# A nanobody interface with an AraC family ligand binding domain

The starting design is a nanobody (VHH) of 126 residues, directed at an AraC family ligand binding domain-containing protein from *Paraburkholderia tropica*. All structures and effects described here are predicted, and none rests on measured binding.

Target sequence: PTRREPVMAHLRLPPADGIIEWHRHTWGQIACPRVGSIRVSAPGMMWIVPLWRAVWIPPGIDHQVVMLGHVEFHALYIEPGASPLPSDACSVIEVSDLMRVLTGSLAASTQASPRHRQLAMQLLLEEIRG

Starting nanobody: QVQLQESGGGLVQAGGSLRLSCAASGGTISNYGMAWFRQAPGKAREFAAGINWNGDSTDYEDSVKGRFTISRDNAKNTMYLQMNSLKPEDTAVYYCAAVYNPPNPRFLGPQEFDYWGKGTQVTVSS

Predicted complex (target, then binder):
Amino acid sequence: PTRREPVMAHLRLPPADGIIEWHRHTWGQIACPRVGSIRVSAPGMMWIVPLWRAVWIPPGIDHQVVMLGHVEFHALYIEPGASPLPSDACSVIEVSDLMRVLTGSLAASTQASPRHRQLAMQLLLEEIRG
Amino acid sequence: QVQLQESGGGLVQAGGSLRLSCAASGGTISNYGMAWFRQAPGKAREFAAGINWNGDSTDYEDSVKGRFTISRDNAKNTMYLQMNSLKPEDTAVYYCAAVYNPPNPRFLGPQEFDYWGKGTQVTVSS
Repeated sequence: PTRREPVMAHLRLPPADGIIEWHRHTWGQIACPRVGSIRVSAPGMMWIVPLWRAVWIPPGIDHQVVMLGHVEFHALYIEPGASPLPSDACSVIEVSDLMRVLTGSLAASTQASPRHRQLAMQLLLEEIRG
Repeated sequence: QVQLQESGGGLVQAGGSLRLSCAASGGTISNYGMAWFRQAPGKAREFAAGINWNGDSTDYEDSVKGRFTISRDNAKNTMYLQMNSLKPEDTAVYYCAAVYNPPNPRFLGPQEFDYWGKGTQVTVSS
């Protein structure tokens, strides 16, 4: 993500039972299953994340993601300072129908106008805020 | 499940060229972004070149710009890396990787890719 495009959505389609090994990055991430469940680990913490839940991982936090069987999930990449969520703690998010649809729309956005994508991103951030 | 297999590696003298191929099976790559990573002995695996799903956007690590060209032929379900003006420091195992319909090409880390080949050795002698 960038200052101009602070939220990017990306569909991940990993192999069944695959592992995204421990790593960190400078942007924040929300991991949002759409098929199956994932196990997300961070220092001293671990979550099983089913459908309609997601995990916020702040910028710079080491994490690992394990696919529990067949999994598809959206990764939301959020520029530091653009997230309505705390910069120092992972947290669990309840995923509304609107959040799910907006996330999917942004991940598939090659046909949407720049204005439409901007409005969808802004509404998604409001949904995440609660 | 997409499976990736590299070929085309080998031993080449400095200044020479090689063309690497990454053939996909078990699924089409037409909706996948693709990349080449390389890992020199004792070093971390690093991004070398990337290409988006339809081939209209590419990105390169600075040390290979102008010498390496990534391309794809979705009809043949294959990605390529043309490596020209090779140097001893290009010696590494080269891996192809894929991720579904990625964001715009940027330097993505290895954990942003879901499918990997087993690698092919490239050795450049002086």

Residues are numbered sequentially along each chain, not by an antibody scheme. The nanobody sits on the target through its third hypervariable loop, CDR3. Its Tyr100 lies against the target's Leu11 and Leu13, and its Pro103 against Met8 and His10. Further along CDR3, Gln111 meets the target's Ile20, Glu21 and His23, Glu112 and Asp114 form salt bridges with Arg12, and Tyr115 reaches Leu13 and Pro15.

## The end of CDR3 and the target's Arg12 to Pro15

Round 1 changes the nanobody's tyrosine 115 to tryptophan. The tyrosine hydrogen-bonds to the backbone of the target's Leu13 and rests against Pro15. The variant is predicted to match the starting design, which is retained. Tryptophan keeps both interactions and extends to Pro14, while the nanobody's Pro103 loses the target's Met8. The larger ring seems to fit without net benefit.

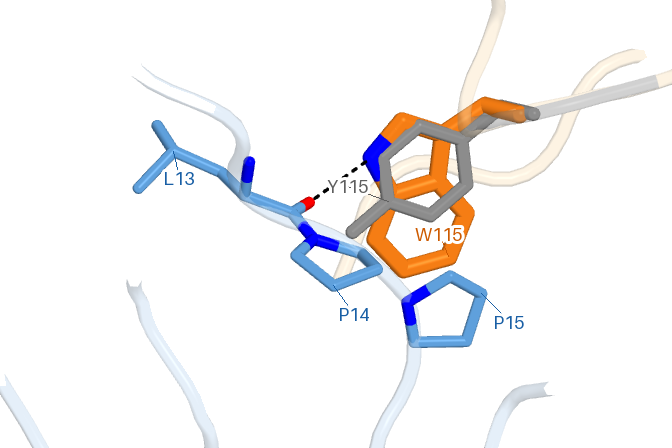
Tyrosine 115 to tryptophan beside Leu13, Pro14 and Pro15, with the old side chain gray, the new one orange and target residues blue. Only one of the repeated predictions is pictured each time, with dashes for its possible hydrogen bonds; the description keeps to bonds found in a majority of the models.

Round 2 changes aspartate 114 to asparagine, at the CDR3 position that pairs with the target's Arg12 and touches Pro14. Modelled binding drops steeply, and the mutation is discarded. The variant cannot be placed reliably on the target. Asparagine has nearly the shape of aspartate but no charge, which suggests that the charge is what matters.

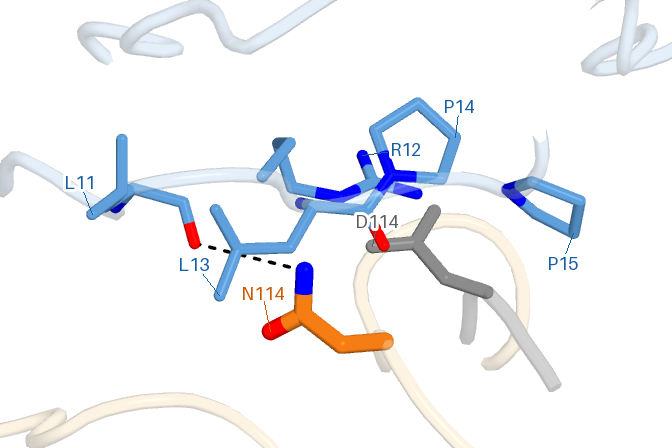
Aspartate 114 to asparagine, with target residues Leu11 through Pro15.

In round 3, the same salt-bridging aspartate 114 becomes lysine. This variant is expected to lose much of its affinity and is set aside. Its binding geometry is uncertain, but a positive side chain would plausibly repel the target's Arg12.

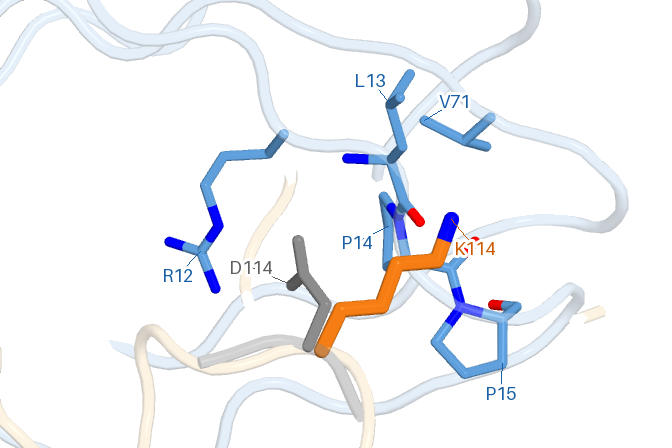
Aspartate 114 to lysine, laid onto the earlier design's pose near the target's Arg12, Leu13 and Pro14.

Round 4 changes aspartate 114 to leucine, again beside the target's Arg12 and Pro14. The starting design remains by far the better predicted binder. No dependable arrangement emerges for the variant. Leucine could in principle lie against a proline, but it offers the arginine neither charge nor hydrogen bonds.

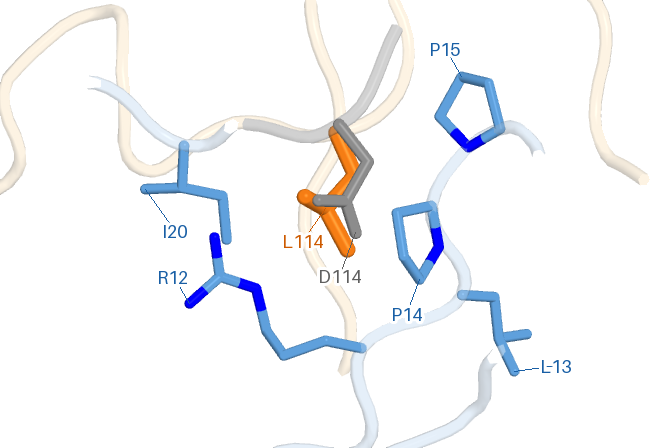
Aspartate 114 to leucine, with the target's Arg12, Leu13, Pro14 and Pro15.

## Both arms of CDR3, and CDR1

Round 5 changes asparagine 101 to aspartate, at a CDR3 position that only grazes the target's His10 and Ala107. Computed binding holds steady, and the mutation is not adopted. The aspartate is just as peripheral, so its charge probably finds nothing to pair with or repel.

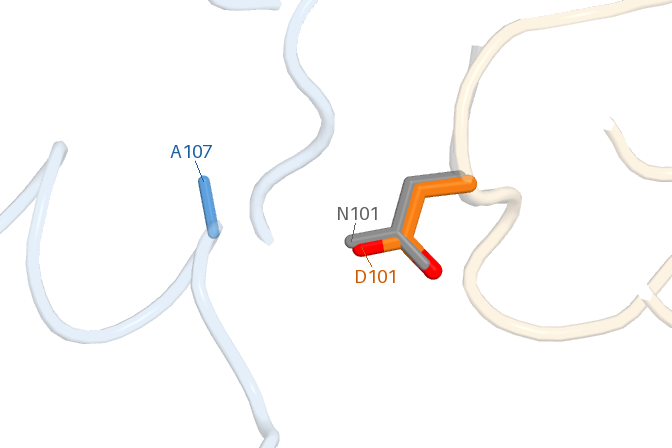
Asparagine 101 to aspartate, near the target's Ala107.

Round 6 changes aspartate 114, the partner of the target's Arg12, to methionine. The variant is predicted to lose a great deal of affinity and is dropped. Its position on the target is unresolved. A flexible nonpolar chain apparently cannot stand in for the ion pair.

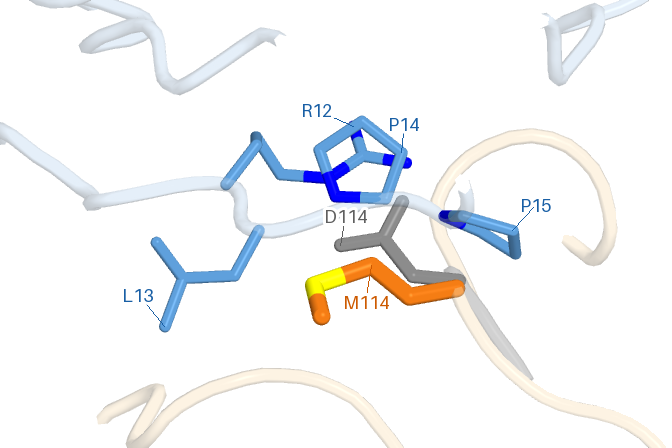
Aspartate 114 to methionine, laid onto the earlier design's pose beside target residues Arg12 through Pro15.

Round 7 changes aspartate 114 to valine, next to the same target arginine and proline. The starting design is again expected to bind far better, and it stays. Valine also yields no trustworthy complex. These replacements differ widely in size and polarity, so the missing negative charge is their likeliest shared defect.

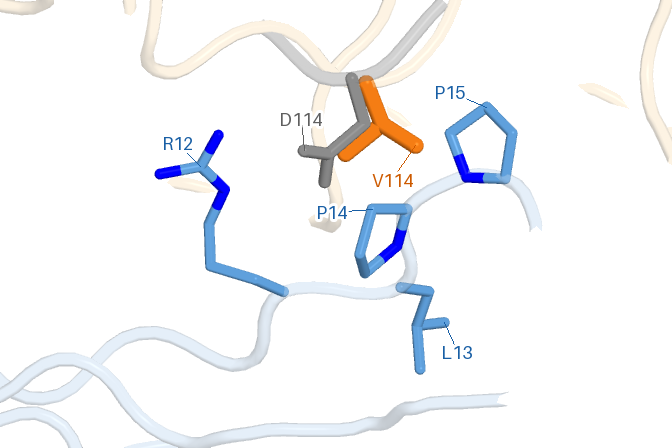
Aspartate 114 to valine, laid onto the earlier design's pose beside target residues Arg12 through Pro15.

Round 8 changes valine 99 to isoleucine near the beginning of CDR3, where the valine brushes the target's His10 and Arg12. Predicted binding is about the same, so valine remains. Isoleucine makes firmer contact with His10, and the nanobody's Glu112 gains a backbone hydrogen bond to Arg12. Neither addition translates into an advantage.

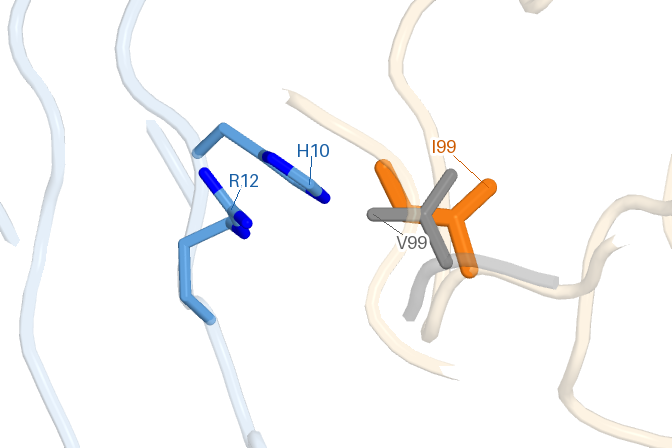
Valine 99 to isoleucine, with the target's His10 and Arg12.

Round 9 changes tyrosine 32 to leucine in CDR1, where the tyrosine makes marginal contact with the target's Leu13. The variant is expected to keep roughly the same affinity and is not taken forward. Leucine has no consistent partner, and the nanobody shifts on the target. Its Leu108, Glu112 and Asp114 gain contacts with Trp27, His23 and Arg12, respectively, while its Pro103 leaves His10 and its Tyr115 leaves Leu13 and Pro15. These gains and losses may cancel.

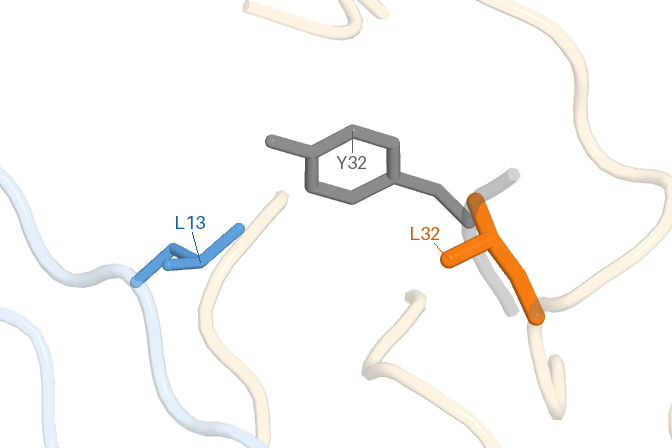
Tyrosine 32 to leucine, near the target's Leu13.

Round 10 changes phenylalanine 113 to aspartate, at a CDR3 position that scarcely reaches the target's Arg12. The starting design is predicted to be much the stronger binder and is kept. The variant has no well-defined placement. So little direct contact cannot explain the loss, but the ring may support the loop from within, positioning Glu112 and Asp114 on either side.

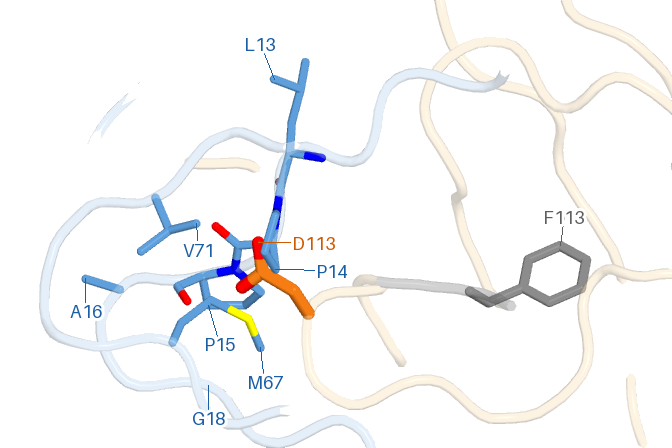
Phenylalanine 113 to aspartate, laid onto the earlier design's pose, with target residues including Leu13, Pro14 and Pro15.

## CDR3 along the target's strand and neighboring loops

Round 11 changes glutamine 111 to proline. The glutamine contacts the target's Ile20, Glu21 and His23, hydrogen-bonds to the backbone of Glu21, and uses its own backbone to bond to Arg12. Modelled binding rises, making this the best design so far. Proline keeps the Arg12 bond and the His23 contact but gives up Ile20 and Glu21, while the nanobody's Glu112 settles against the target's Tyr77. Because proline restricts backbone rotation, it may hold the loop in a shape suited to binding.

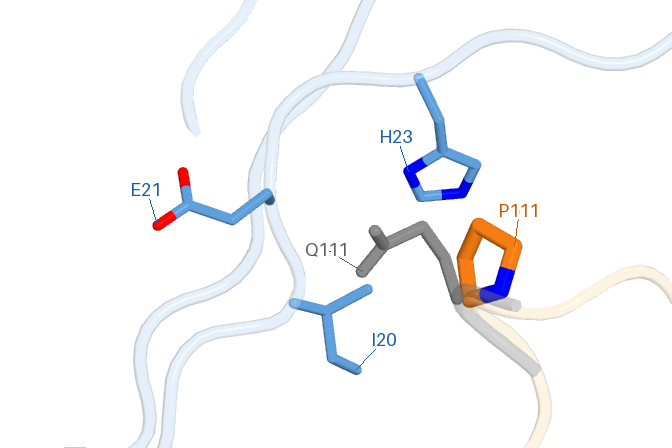
Glutamine 111 to proline, with the target's Ile20, Glu21 and His23.

Round 12, built on the Pro111 design, changes tyrosine 115 to valine, at the position touching the target's Leu13 and Pro15. The variant is expected to keep about the same affinity, and tyrosine stays. Valine makes no lasting target contact. The nanobody's Asn101 gains a hydrogen bond to the backbone of the target's Ala107, and its Glu112 gains one to His23 while losing its packing with Tyr77. Since both tryptophan and valine are tolerated, position 115 appears permissive.

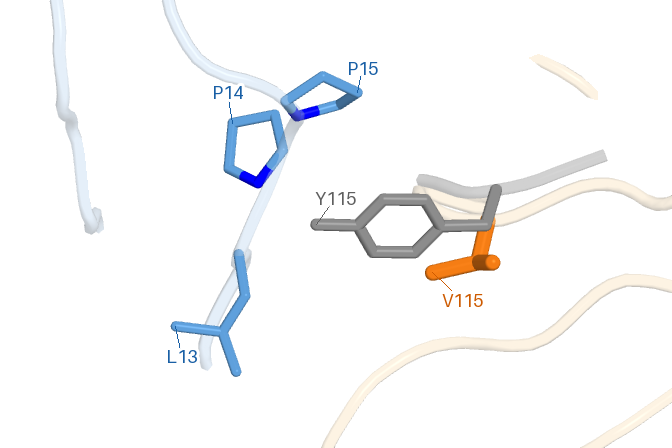
Tyrosine 115 to valine, beside the target's Leu13, Pro14 and Pro15.

Round 13 changes valine 99 to alanine; in this background the valine only skims the target's Arg12. The variant is predicted to outperform the best design so far and replaces it. Alanine itself hardly reaches the target's His10, but the nanobody's Tyr100 now forms a backbone hydrogen bond to that residue, and its Pro103 meets Tyr77. Added bulk was neutral earlier, so the position does not seem badly crowded, yet a smaller side chain may let the neighboring backbone approach the target's strand.

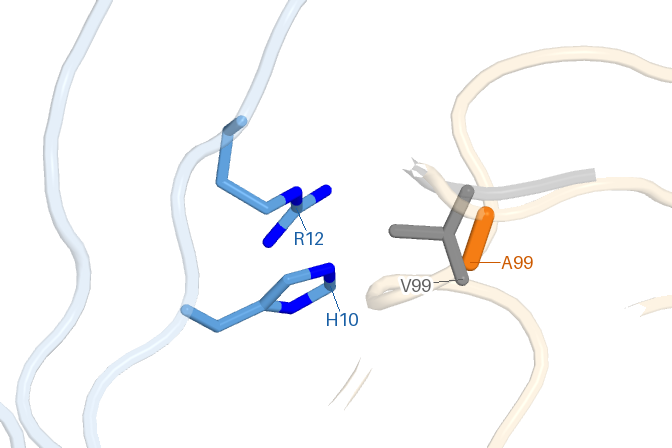
Valine 99 to alanine, with the target's His10 and Arg12.

Round 14 changes tyrosine 100 to glutamine in the design carrying Ala99 and Pro111. The tyrosine lies across the target's Leu11 and Leu13, with its backbone bonded to His10. Computed binding drops, and tyrosine is retained. Glutamine preserves the backbone bond and the Leu13 contact but loses Leu11. A broad aromatic ring probably covers these nonpolar side chains better than a narrow polar one.

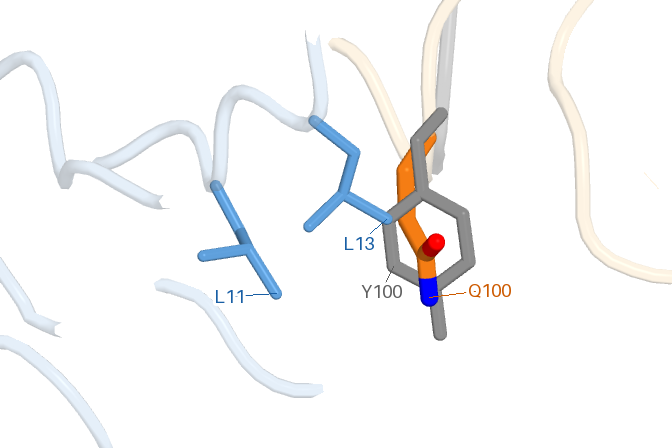
Tyrosine 100 to glutamine, against the target's Leu11 and Leu13.

Round 15 changes the nanobody's phenylalanine 107 to glutamine, where the ring rests against the target's Thr2. The variant is expected to gain affinity and becomes the best design so far. Glutamine contacts the target's Met8 instead. The nanobody's framework residue Gln1 gains a hydrogen bond to the backbone of Ala16, and its Pro102 reaches Thr110, although its Pro103 loses Tyr77. These scattered changes suggest that the slimmer side chain lets the nanobody seat itself more favorably.

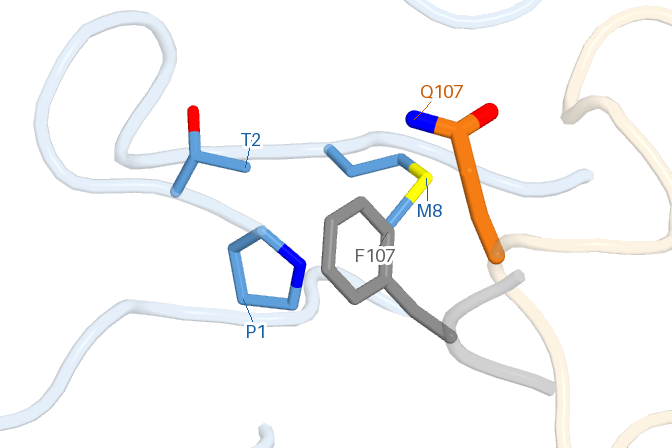
Phenylalanine 107 to glutamine, with the target's Pro1, Thr2 and Met8.

Round 16 changes phenylalanine 113 to tyrosine, at the position lightly touching the target's Arg12. The best design so far remains the better predicted binder and is kept. Tyrosine is equally peripheral, but the nanobody's Gln1 loses its bond to Ala16 and its Gln107 loses Met8. Together with the larger penalty for aspartate, this suggests that added polarity here disturbs the loop's support.

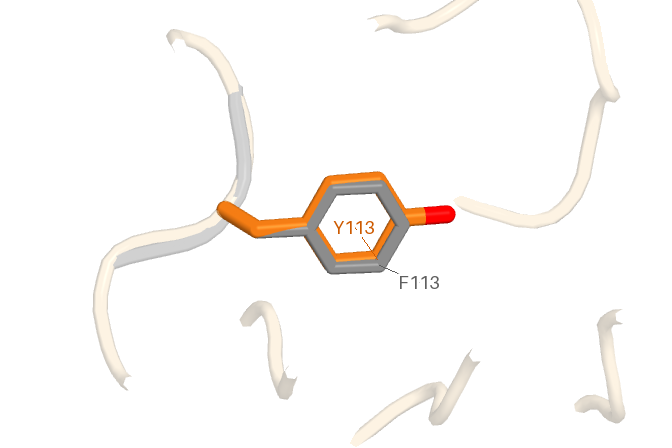
Phenylalanine 113 to tyrosine, with no target residue close enough to be drawn.

## The assembled interface

The best design overall is that of round 15, combining valine 99 to alanine, phenylalanine 107 to glutamine and glutamine 111 to proline. It is predicted to bind far better than the starting design, and its interface is modelled with confidence.

Final nanobody: QVQLQESGGGLVQAGGSLRLSCAASGGTISNYGMAWFRQAPGKAREFAAGINWNGDSTDYEDSVKGRFTISRDNAKNTMYLQMNSLKPEDTAVYYCAAAYNPPNPRQLGPPEFDYWGKGTQVTVSS

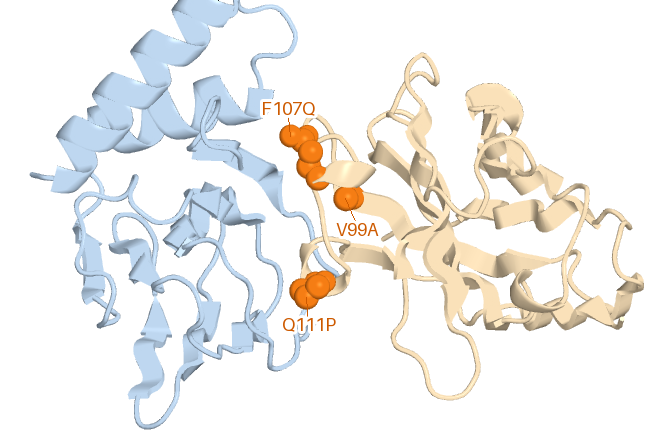
The whole final complex, with the target pale blue, the nanobody pale orange and the side chains that differ from the start as orange spheres.

The predictions favor a CDR3 that follows the target from Met8 to Pro15. Above all, they favor aspartate at nanobody position 114, paired with the target's Arg12, and then an aromatic ring at 100 covering Leu11 and Leu13. They also favor features that probably shape the loop: a small residue at 99, glutamine at 107, proline at 111 and phenylalanine at 113. The nanobody's Gln1, Pro102, Pro103 and Glu112 supply further contacts, the glutamate with the target's Trp27 and Tyr77, but their side chain preferences are untested. Positions 32, 101 and 115 tolerate the substitutions tried.

The changes to avoid, according to these predictions, are removing or reversing the negative charge at 114, adding polarity at 113, and exchanging the ring at 100 for a narrower polar side chain.